The target was a YhbY family RNA-binding protein, or possibly one domain of it, from a Candidatus Bathyarchaeota archaeon. Its binding site combined helices, strands and loops, with hydrophobic side chains set among charged ones.

Target sequence: MLTPREKKLIKKLSHDLKPLIRIGKNGVTPATIANIDKALNDHELIKIKYLEHKDQKNTLTRQITEETGSELINRIGNTIVLYREGPHQKRETHPTKKQTKTRR

The starting design was a minibinder of 79 residues: QQEEEEEEEEEEDEAERRRRRERLQRIALALQRQAYEQLQESLRRAGGGDEEEFYEDKARYERIRRKAEEFLEELRAEQ

Folding the sequences together gives this model.
Amino acid sequence: MLTPREKKLIKKLSHDLKPLIRIGKNGVTPATIANIDKALNDHELIKIKYLEHKDQKNTLTRQITEETGSELINRIGNTIVLYREGPHQKRETHPTKKQTKTRR
Amino acid sequence: QQEEEEEEEEEEDEAERRRRRERLQRIALALQRQAYEQLQESLRRAGGGDEEEFYEDKARYERIRRKAEEFLEELRAEQ
């Protein structure tokens, strides 16, 4: 779960993203959810554009976040930005030694 | 709720701050990668004669890269 501060920072970074997925008149289908799920696994942060359904955006966005387990970062016009932490957990870590490299 | 959520922020321990930094770093790098991939796709399509999309994607990539680099520098400076 992102903190409000993290959301604000991520929102700024995501502003220029190009939409990866477009939602047409059929709305949110199982194929749509599968595509979003894969995109979130690949990128963690994605932008989606509604080509239709201006009056249904709130409902469809809620359905998407619920079904993909993602978090809504931003909504601007007919676009939304979603975030979901990837399955990495294992981190391709740089151990945190960098910031605590004690050099006295 | 004004802006007096200070108590929660001050109670964050180092592990929480490290996790936040690592998450934000990962996201910034992923955004650069996503934009770069989209630029490469539009370059391939530009071979069909549509250069306008390529230049738009190039400008977008440069903006995202610049913002991500500034953001990453700010994260390092918080140390």
């Amino acid at each position: 779960m992102l903190t409000p501060r993290e959301k604000k920072l991520i929102k700024k970074l995501s502003h220029d993203l190009k939409p990866l997925i477009r939602i047409g008149k059929n709305g949110v289908t199982p194929a749509t959810i599968a595509n979003i799920d894969k995109a979130l696994n690949d990128h963690e942060l994605i932008k989606i554009k509604y080509l239709e359904h201006k009056d249904q955006k709130n409902t469809l966005t809620r359905q998407i976040t619920e079904e993909t387990g993602s978090e809504l970062i931003n909504r601007i016009g007919n676009t939304i930005v979603l975030y979901r932490e990837g399955p990495h957990q294992k981190r391709e870590t740089h151990p945190t030694k960098k910031q605590t490299k004690t050099r006295r | 709720q004004q802006e007096e959520e200070e108590e929660e922020e001050e109670e964050e321990d180092e592990a929480e701050r490290r996790r936040r930094r690592e998450r934000l770093q990962r996201i910034a790098l992923a955004l650069q990668r996503q934009a770069y991939e989209q630029l490469q796709e539009s370059l391939r399509r530009a071979g069909g004669g549509d250069e306008e999309e390529f230049y738009e994607d190039k400008a977008r990539y440069e903006r995202i890269r610049r913002k991500a680099e500034e953001f990453l520098e700010e994260l390092r400076a918080e140390q």

On the target, Leu9, Ile10, Leu13, Leu17, Leu45 and Tyr83 supplied the hydrophobic surface, Glu6, Asp16, Glu44 and Glu85 the negative charge, and Arg5 and Lys18 much of the positive charge. The binder met this site with two helices. All structures and effects on binding were computed predictions, not measurements. Each candidate carried one new mutation and was compared with the reference, the best design up to that point, which at first was the starting design.

The first mutation, R18Q, was predicted to be neutral for binding. Position 18 lay in the binder's first helix, and neither arginine nor glutamine kept up a contact with the target from there. Elsewhere, binder Ile64 lost its packing against target Leu17, with no evident cost. The reference was unchanged.

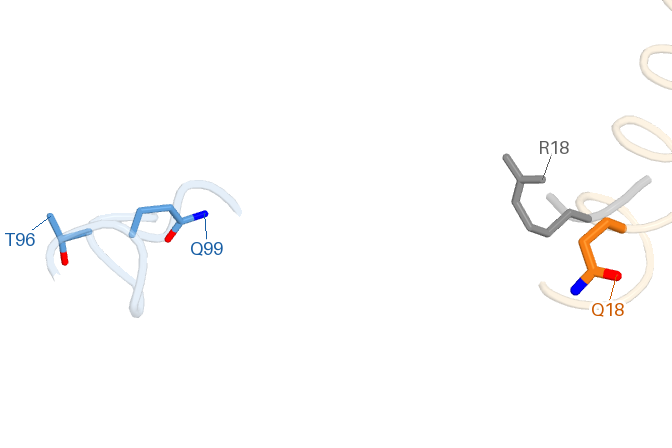
R18Q, with the old side chain in gray, the new one in orange, and target Thr96 and Gln99 in blue. Dashes in these pictures mark polar contacts in a single prediction; the text counts only contacts that most of the models share.

As for F71M, in the second helix, the binder was modelled as binding about as well as before. The phenylalanine ring had rested against target Leu9 and Leu13, whereas methionine reached only Leu13. A flexible hydrophobic side chain apparently stood in adequately for the ring, but it offered no gain, and Phe71 stayed.

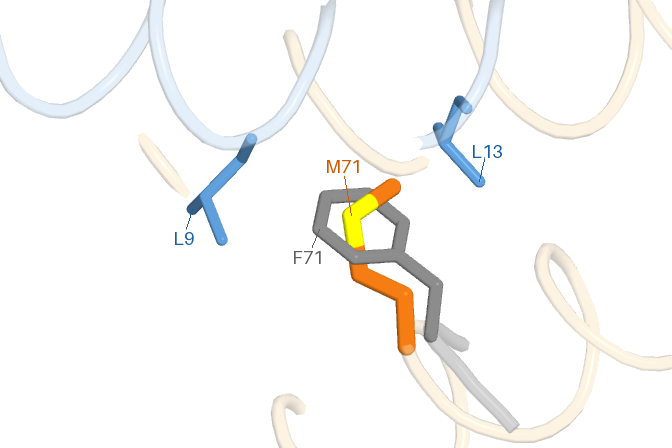
F71M beside target Leu9 and Leu13.

With R60M, the binder was expected to bind the target less readily. Arg60, in the second helix, had hydrogen-bonded to the backbone of target Asp16 and packed against both Asp16 and Lys18, although this placed two positive charges close together. Methionine kept only the packing with Lys18, while binder Arg23 gained a contact with target Leu2. Relief from the charge repulsion seemed not to make up for what arginine had provided, and the mutation was dropped.

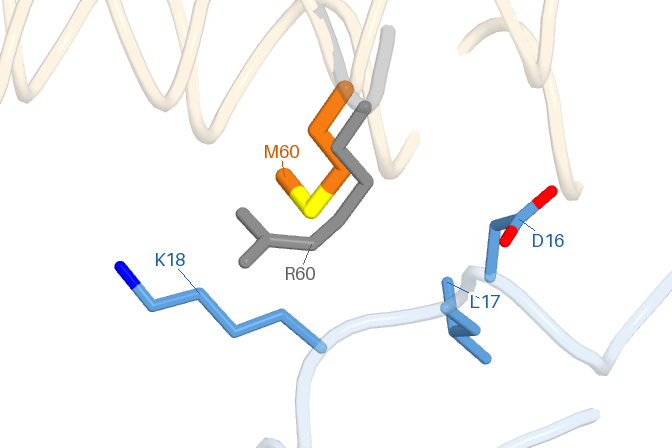
R60M with target Asp16, Leu17 and Lys18.

For R60H, at the same position, the predicted verdict on binding was unfavorable. Histidine preserved the backbone hydrogen bond and the packing against target Asp16 and Lys18, so that bond alone could not explain the preference for arginine. The losses came elsewhere and may have contributed: binder Glu53 no longer formed a salt bridge with target Lys18, and binder Ile64 came away from target Leu17. The reference kept Arg60.

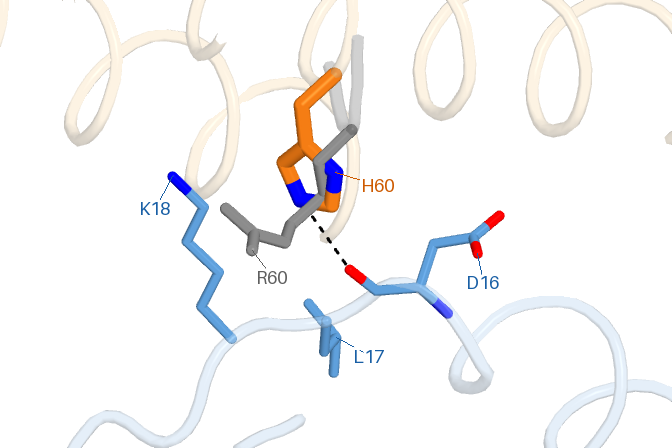
R60H alongside target Asp16, Leu17 and Lys18.

Q38Y, in the first helix, was computed to be unfavorable for binding. Glutamine had packed against target Lys18 and hydrogen-bonded to its backbone. Tyrosine also packed against that lysine and hydrogen-bonded to it, but no longer through the backbone. The bulky, rigid ring may have fitted less well beside this target loop, and the candidate was set aside.

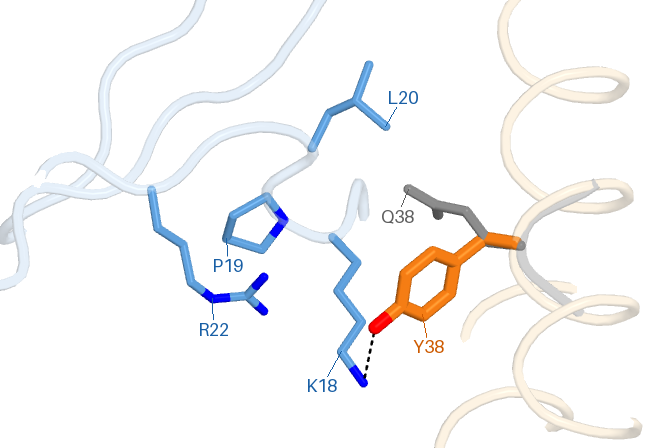
Q38Y near target Lys18, Pro19, Leu20 and Arg22.

As for I27V, the binder ended up binding better in the prediction. Ile27, in the first helix, had sat against target Ile10, Leu45 and Tyr83. Valine, similarly branched but one carbon smaller, touched only Ile10 and Tyr83. Packing also lapsed between binder Leu24 and target Glu6, and between binder Ile64 and target Leu17. These losses did not explain the improvement, though a smaller side chain may have let the helix settle more comfortably. The I27V candidate became the reference.

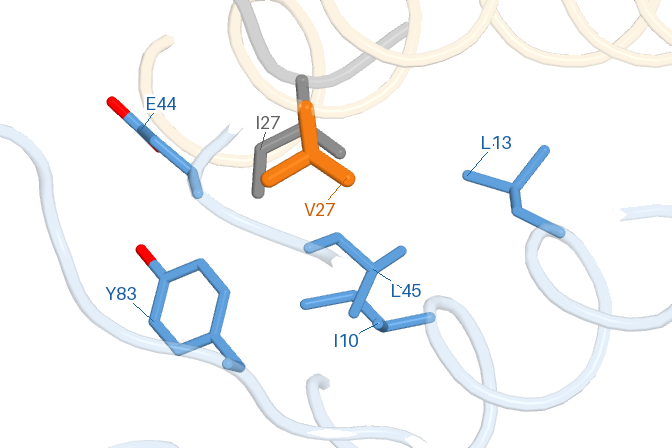
I27V, with the old binder overlaid on the new pose, among target Ile10, Leu13, Glu44, Leu45 and Tyr83.

Carrying Q34R, the binder was predicted to bind the target less readily. Gln34, in the first helix, had packed against target His43 and hydrogen-bonded to the backbone of Leu45, and arginine did both as well. However, binder Val27 lost its hold on target Ile10 and Tyr83, while binder Arg63 gained packing with target Asp16. Accommodating the longer, charged side chain perhaps disturbed the hydrophobic fit two turns along the helix. Gln34 was retained.

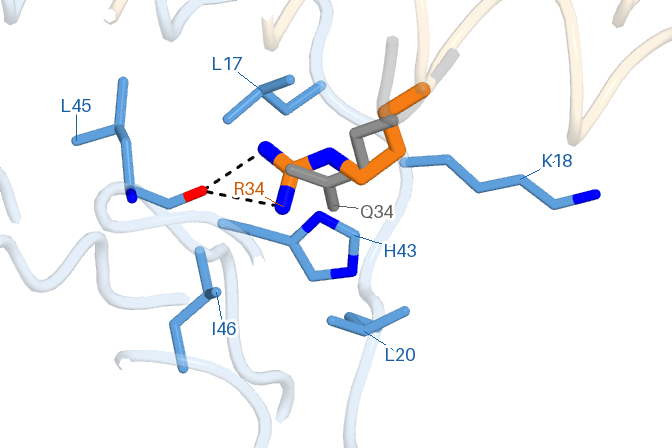
Q34R with nearby target residues, including Leu20, His43 and Leu45.

For I64A, in the second helix, the computed verdict on binding was strongly unfavorable. Isoleucine had packed against target Asp16, which the lone methyl group of alanine could hardly reach. Binder Arg26 also lost contact with target Gln89. Even a charged residue offers carbon and backbone atoms to pack against, and the shorter side chain probably left a gap beside this loop. The mutation was discarded.

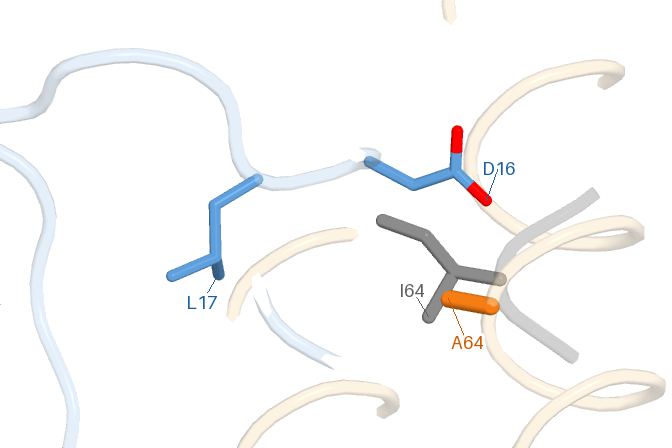
I64A opposite target Asp16 and Leu17.

R23H, in the first helix, was predicted to be unfavorable for binding. Arginine had touched target Leu2 and formed salt bridges with Glu6 and Glu85. Histidine instead hydrogen-bonded to target Tyr83 and packed against Tyr83 and Glu85. Target Glu6 picked up a salt bridge from binder Arg20 and packing from binder Leu24, but binder Arg26 lost its bridge to target Glu44. Being shorter and mostly uncharged, histidine was probably a poorer partner for this acidic region, and Arg23 stayed.

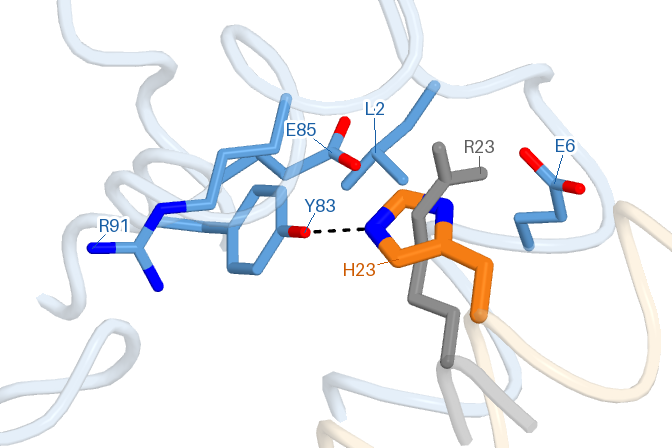
R23H among target Leu2, Glu6, Tyr83, Glu85 and Arg91.

As for A30L, also in the first helix, the binder ended up with better modelled binding. Alanine had only grazed target His43. Leucine extended far enough to pack against target Glu44, and binder Arg26, one turn away, gained packing with the same glutamate. The larger side chain plausibly filled space that alanine had left empty. This candidate, I27V+A30L, became the reference.

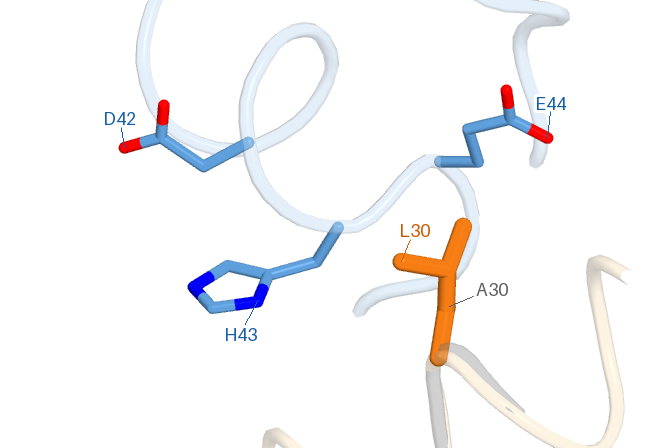
A30L facing target Asp42, His43 and Glu44.

With E5D, the binder was expected to bind the target as before. This position lay near the beginning of the first helix, where neither glutamate nor the shorter aspartate made any lasting contact with the target. A change that preserved the charge away from the interface presumably had little to act on, and it was not carried forward.

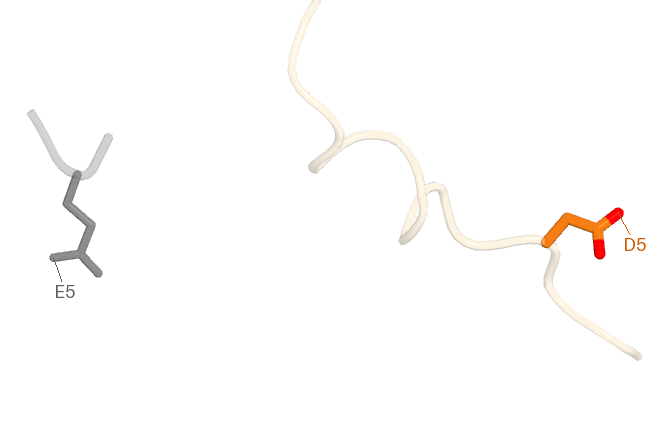
E5D, with the old binder overlaid on the new pose and no target residue close enough to draw.

When I64A was tried on the I27V+A30L reference, the predicted verdict on binding was unfavorable. Once again, packing against target Asp16 dwindled to a marginal touch. Binder Leu31 also lost contact with target Leu45, while binder Leu24 regained contact with target Glu6. The penalty was less severe this time, but its appearance in two backgrounds strengthened the inference that bulk at position 64 mattered. Ile64 remained.

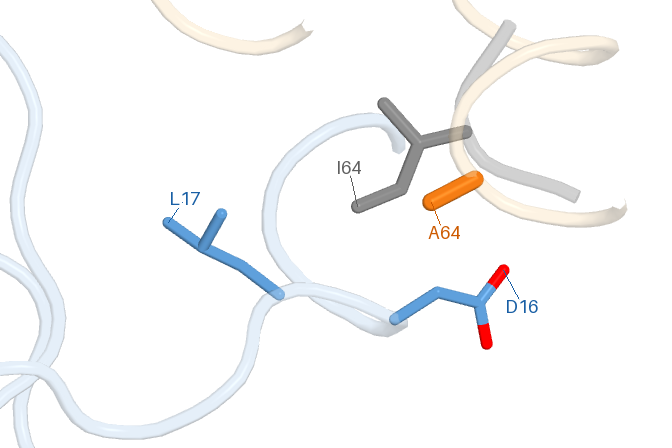
I64A next to target Asp16 and Leu17.

L31A, in the first helix, was computed to be neutral for binding. Leucine had lain against target Leu13, Leu17 and Leu45, and alanine retained only Leu13. Meanwhile, binder Arg20 moved away from the positive charge of target Arg5, gaining a salt bridge with Glu6 and a hydrogen bond to the backbone of Met1. Binder Arg23 also packed against target Tyr83. These gains may have offset the lost hydrophobic contact, so the result did not show that leucine contributed nothing. The reference kept Leu31.

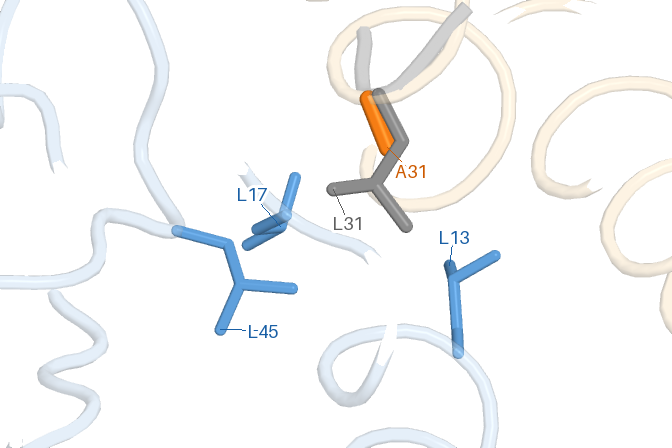
L31A with target Leu13, Leu17 and Leu45.

As for R60D, the binder was modelled as binding worse. In this reference, Arg60 packed against target Lys18 despite their shared charge, and no longer showed its hydrogen bond to target Asp16. Aspartate might have seemed a natural partner for the lysine, yet it only packed against it, and the salt bridge from binder Glu53 to that lysine disappeared. New packing of binder Arg23 with target Tyr83, and of binder Val27 with target Leu45, evidently did not compensate. Charge alone was a poor guide here, and Arg60 was kept.

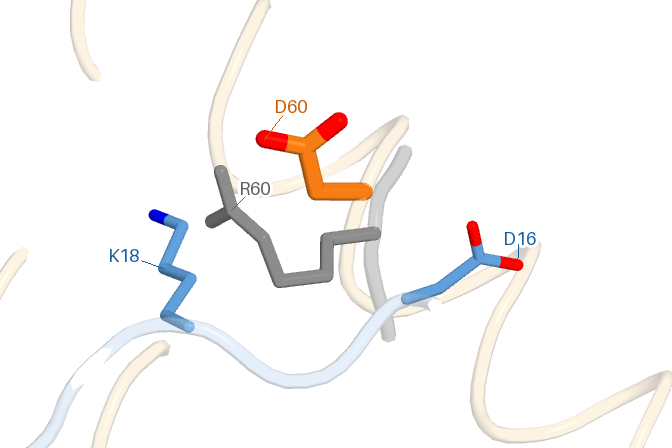
R60D beside target Asp16 and Lys18.

Bearing Q38D, the binder was predicted to bind the target about as readily as before. By this stage Gln38 packed against target Lys18 without its original backbone hydrogen bond, and aspartate scarcely reached the lysine. Taken with Q38Y, this suggested that the position tolerated a smaller side chain better than a bulky ring, although the two were tried on different references. The mutation was not adopted.

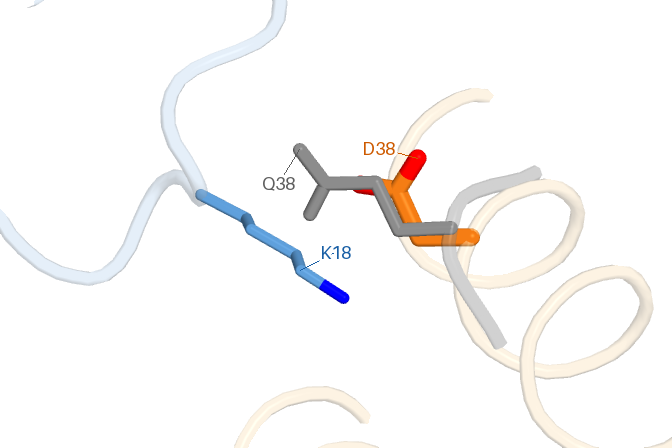
Q38D near target Lys18, with the old binder superimposed on the new pose.

For L24I, in the first helix, the computed verdict on binding was neutral. Leucine had packed against target Ile10, and its isomer reached both Leu9 and Ile10. Binder Arg20 gained packing with target Arg5, and target Lys12 acquired a backbone hydrogen bond from binder Lys67 and packing from binder Phe71. Against this, binder Arg26 lost its salt bridge with target Glu85. The added contacts brought no net predicted benefit, and Leu24 stayed.

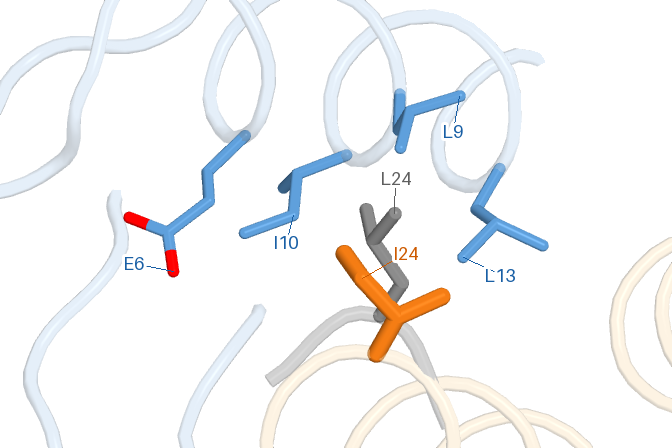
L24I, with the old binder overlaid on the new pose, beside target Glu6, Leu9, Ile10 and Leu13.

Q34E was predicted to be strongly unfavorable for binding. Glutamine's packing against target His43 and its hydrogen bond to the backbone of Leu45 gave way to faint contact with those residues and with Leu17, Lys18 and Leu20. Glutamate has nearly the shape of glutamine, but its carboxylate cannot donate a hydrogen bond and is costly to remove from water. Since arginine had also fared worse, the position appeared to suit a neutral amide better than either charge. The reference was unchanged.

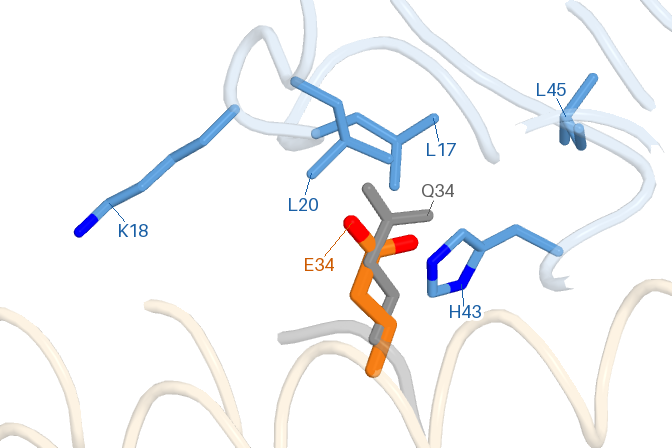
Q34E among target Leu17, Lys18, Leu20, His43 and Leu45.

As for L30K, the binder ended up with about the same predicted binding. Lysine preserved the packing against target Glu44, added packing against His43 and hydrogen-bonded to the backbone of Asp42. Elsewhere, binder Arg45 came near the like charge of target Lys18. Leucine and lysine both extend well beyond alanine, so reach probably mattered more than charge at this position. Leu30 was retained.

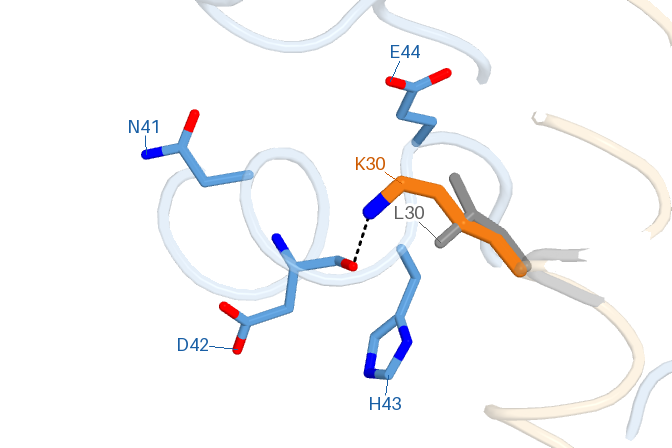
L30K facing target Asn41, Asp42, His43 and Glu44.

The best design overall was I27V+A30L. It was predicted to bind better than the starting design, and its interface was modelled with confidence.

Final sequence: QQEEEEEEEEEEDEAERRRRRERLQRVALLLQRQAYEQLQESLRRAGGGDEEEFYEDKARYERIRRKAEEFLEELRAEQ

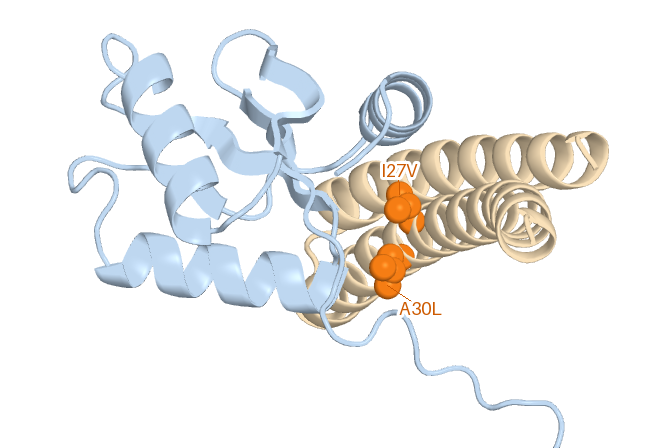
The whole final complex, with the target in pale blue, the binder in pale orange, and the side chains changed by I27V+A30L as orange spheres.

Taken together, the predictions favored a binder that covered the target's hydrophobic surface while engaging the backbone and charges around it. The most sensitive binder positions tested were 34 and 64. Position 34 did best as a neutral glutamine, packed against target His43 and hydrogen-bonded to the backbone of Leu45, and position 64 as an isoleucine large enough to reach target Asp16. Arginine was preferred at binder position 23, where it paired with target Glu6 and Glu85, and at position 60, beside target Lys18, although no single contact explained the latter preference.

Both predicted gains came from adjusting side-chain size: a compact valine at binder position 27 against target Ile10 and Tyr83, and a longer residue at position 30 against target Glu44, where lysine served about as well as leucine. Binder positions 24, 31 and 71 tolerated the nonpolar replacements tried, and mutations at 5 and 18, outside the interface, made little difference. The predictions argued against a charge at position 34, especially a negative one, against shortening position 64 to alanine, and against histidine at 23, tyrosine at 38, or exchanging Arg60 merely because it lay near another positive charge.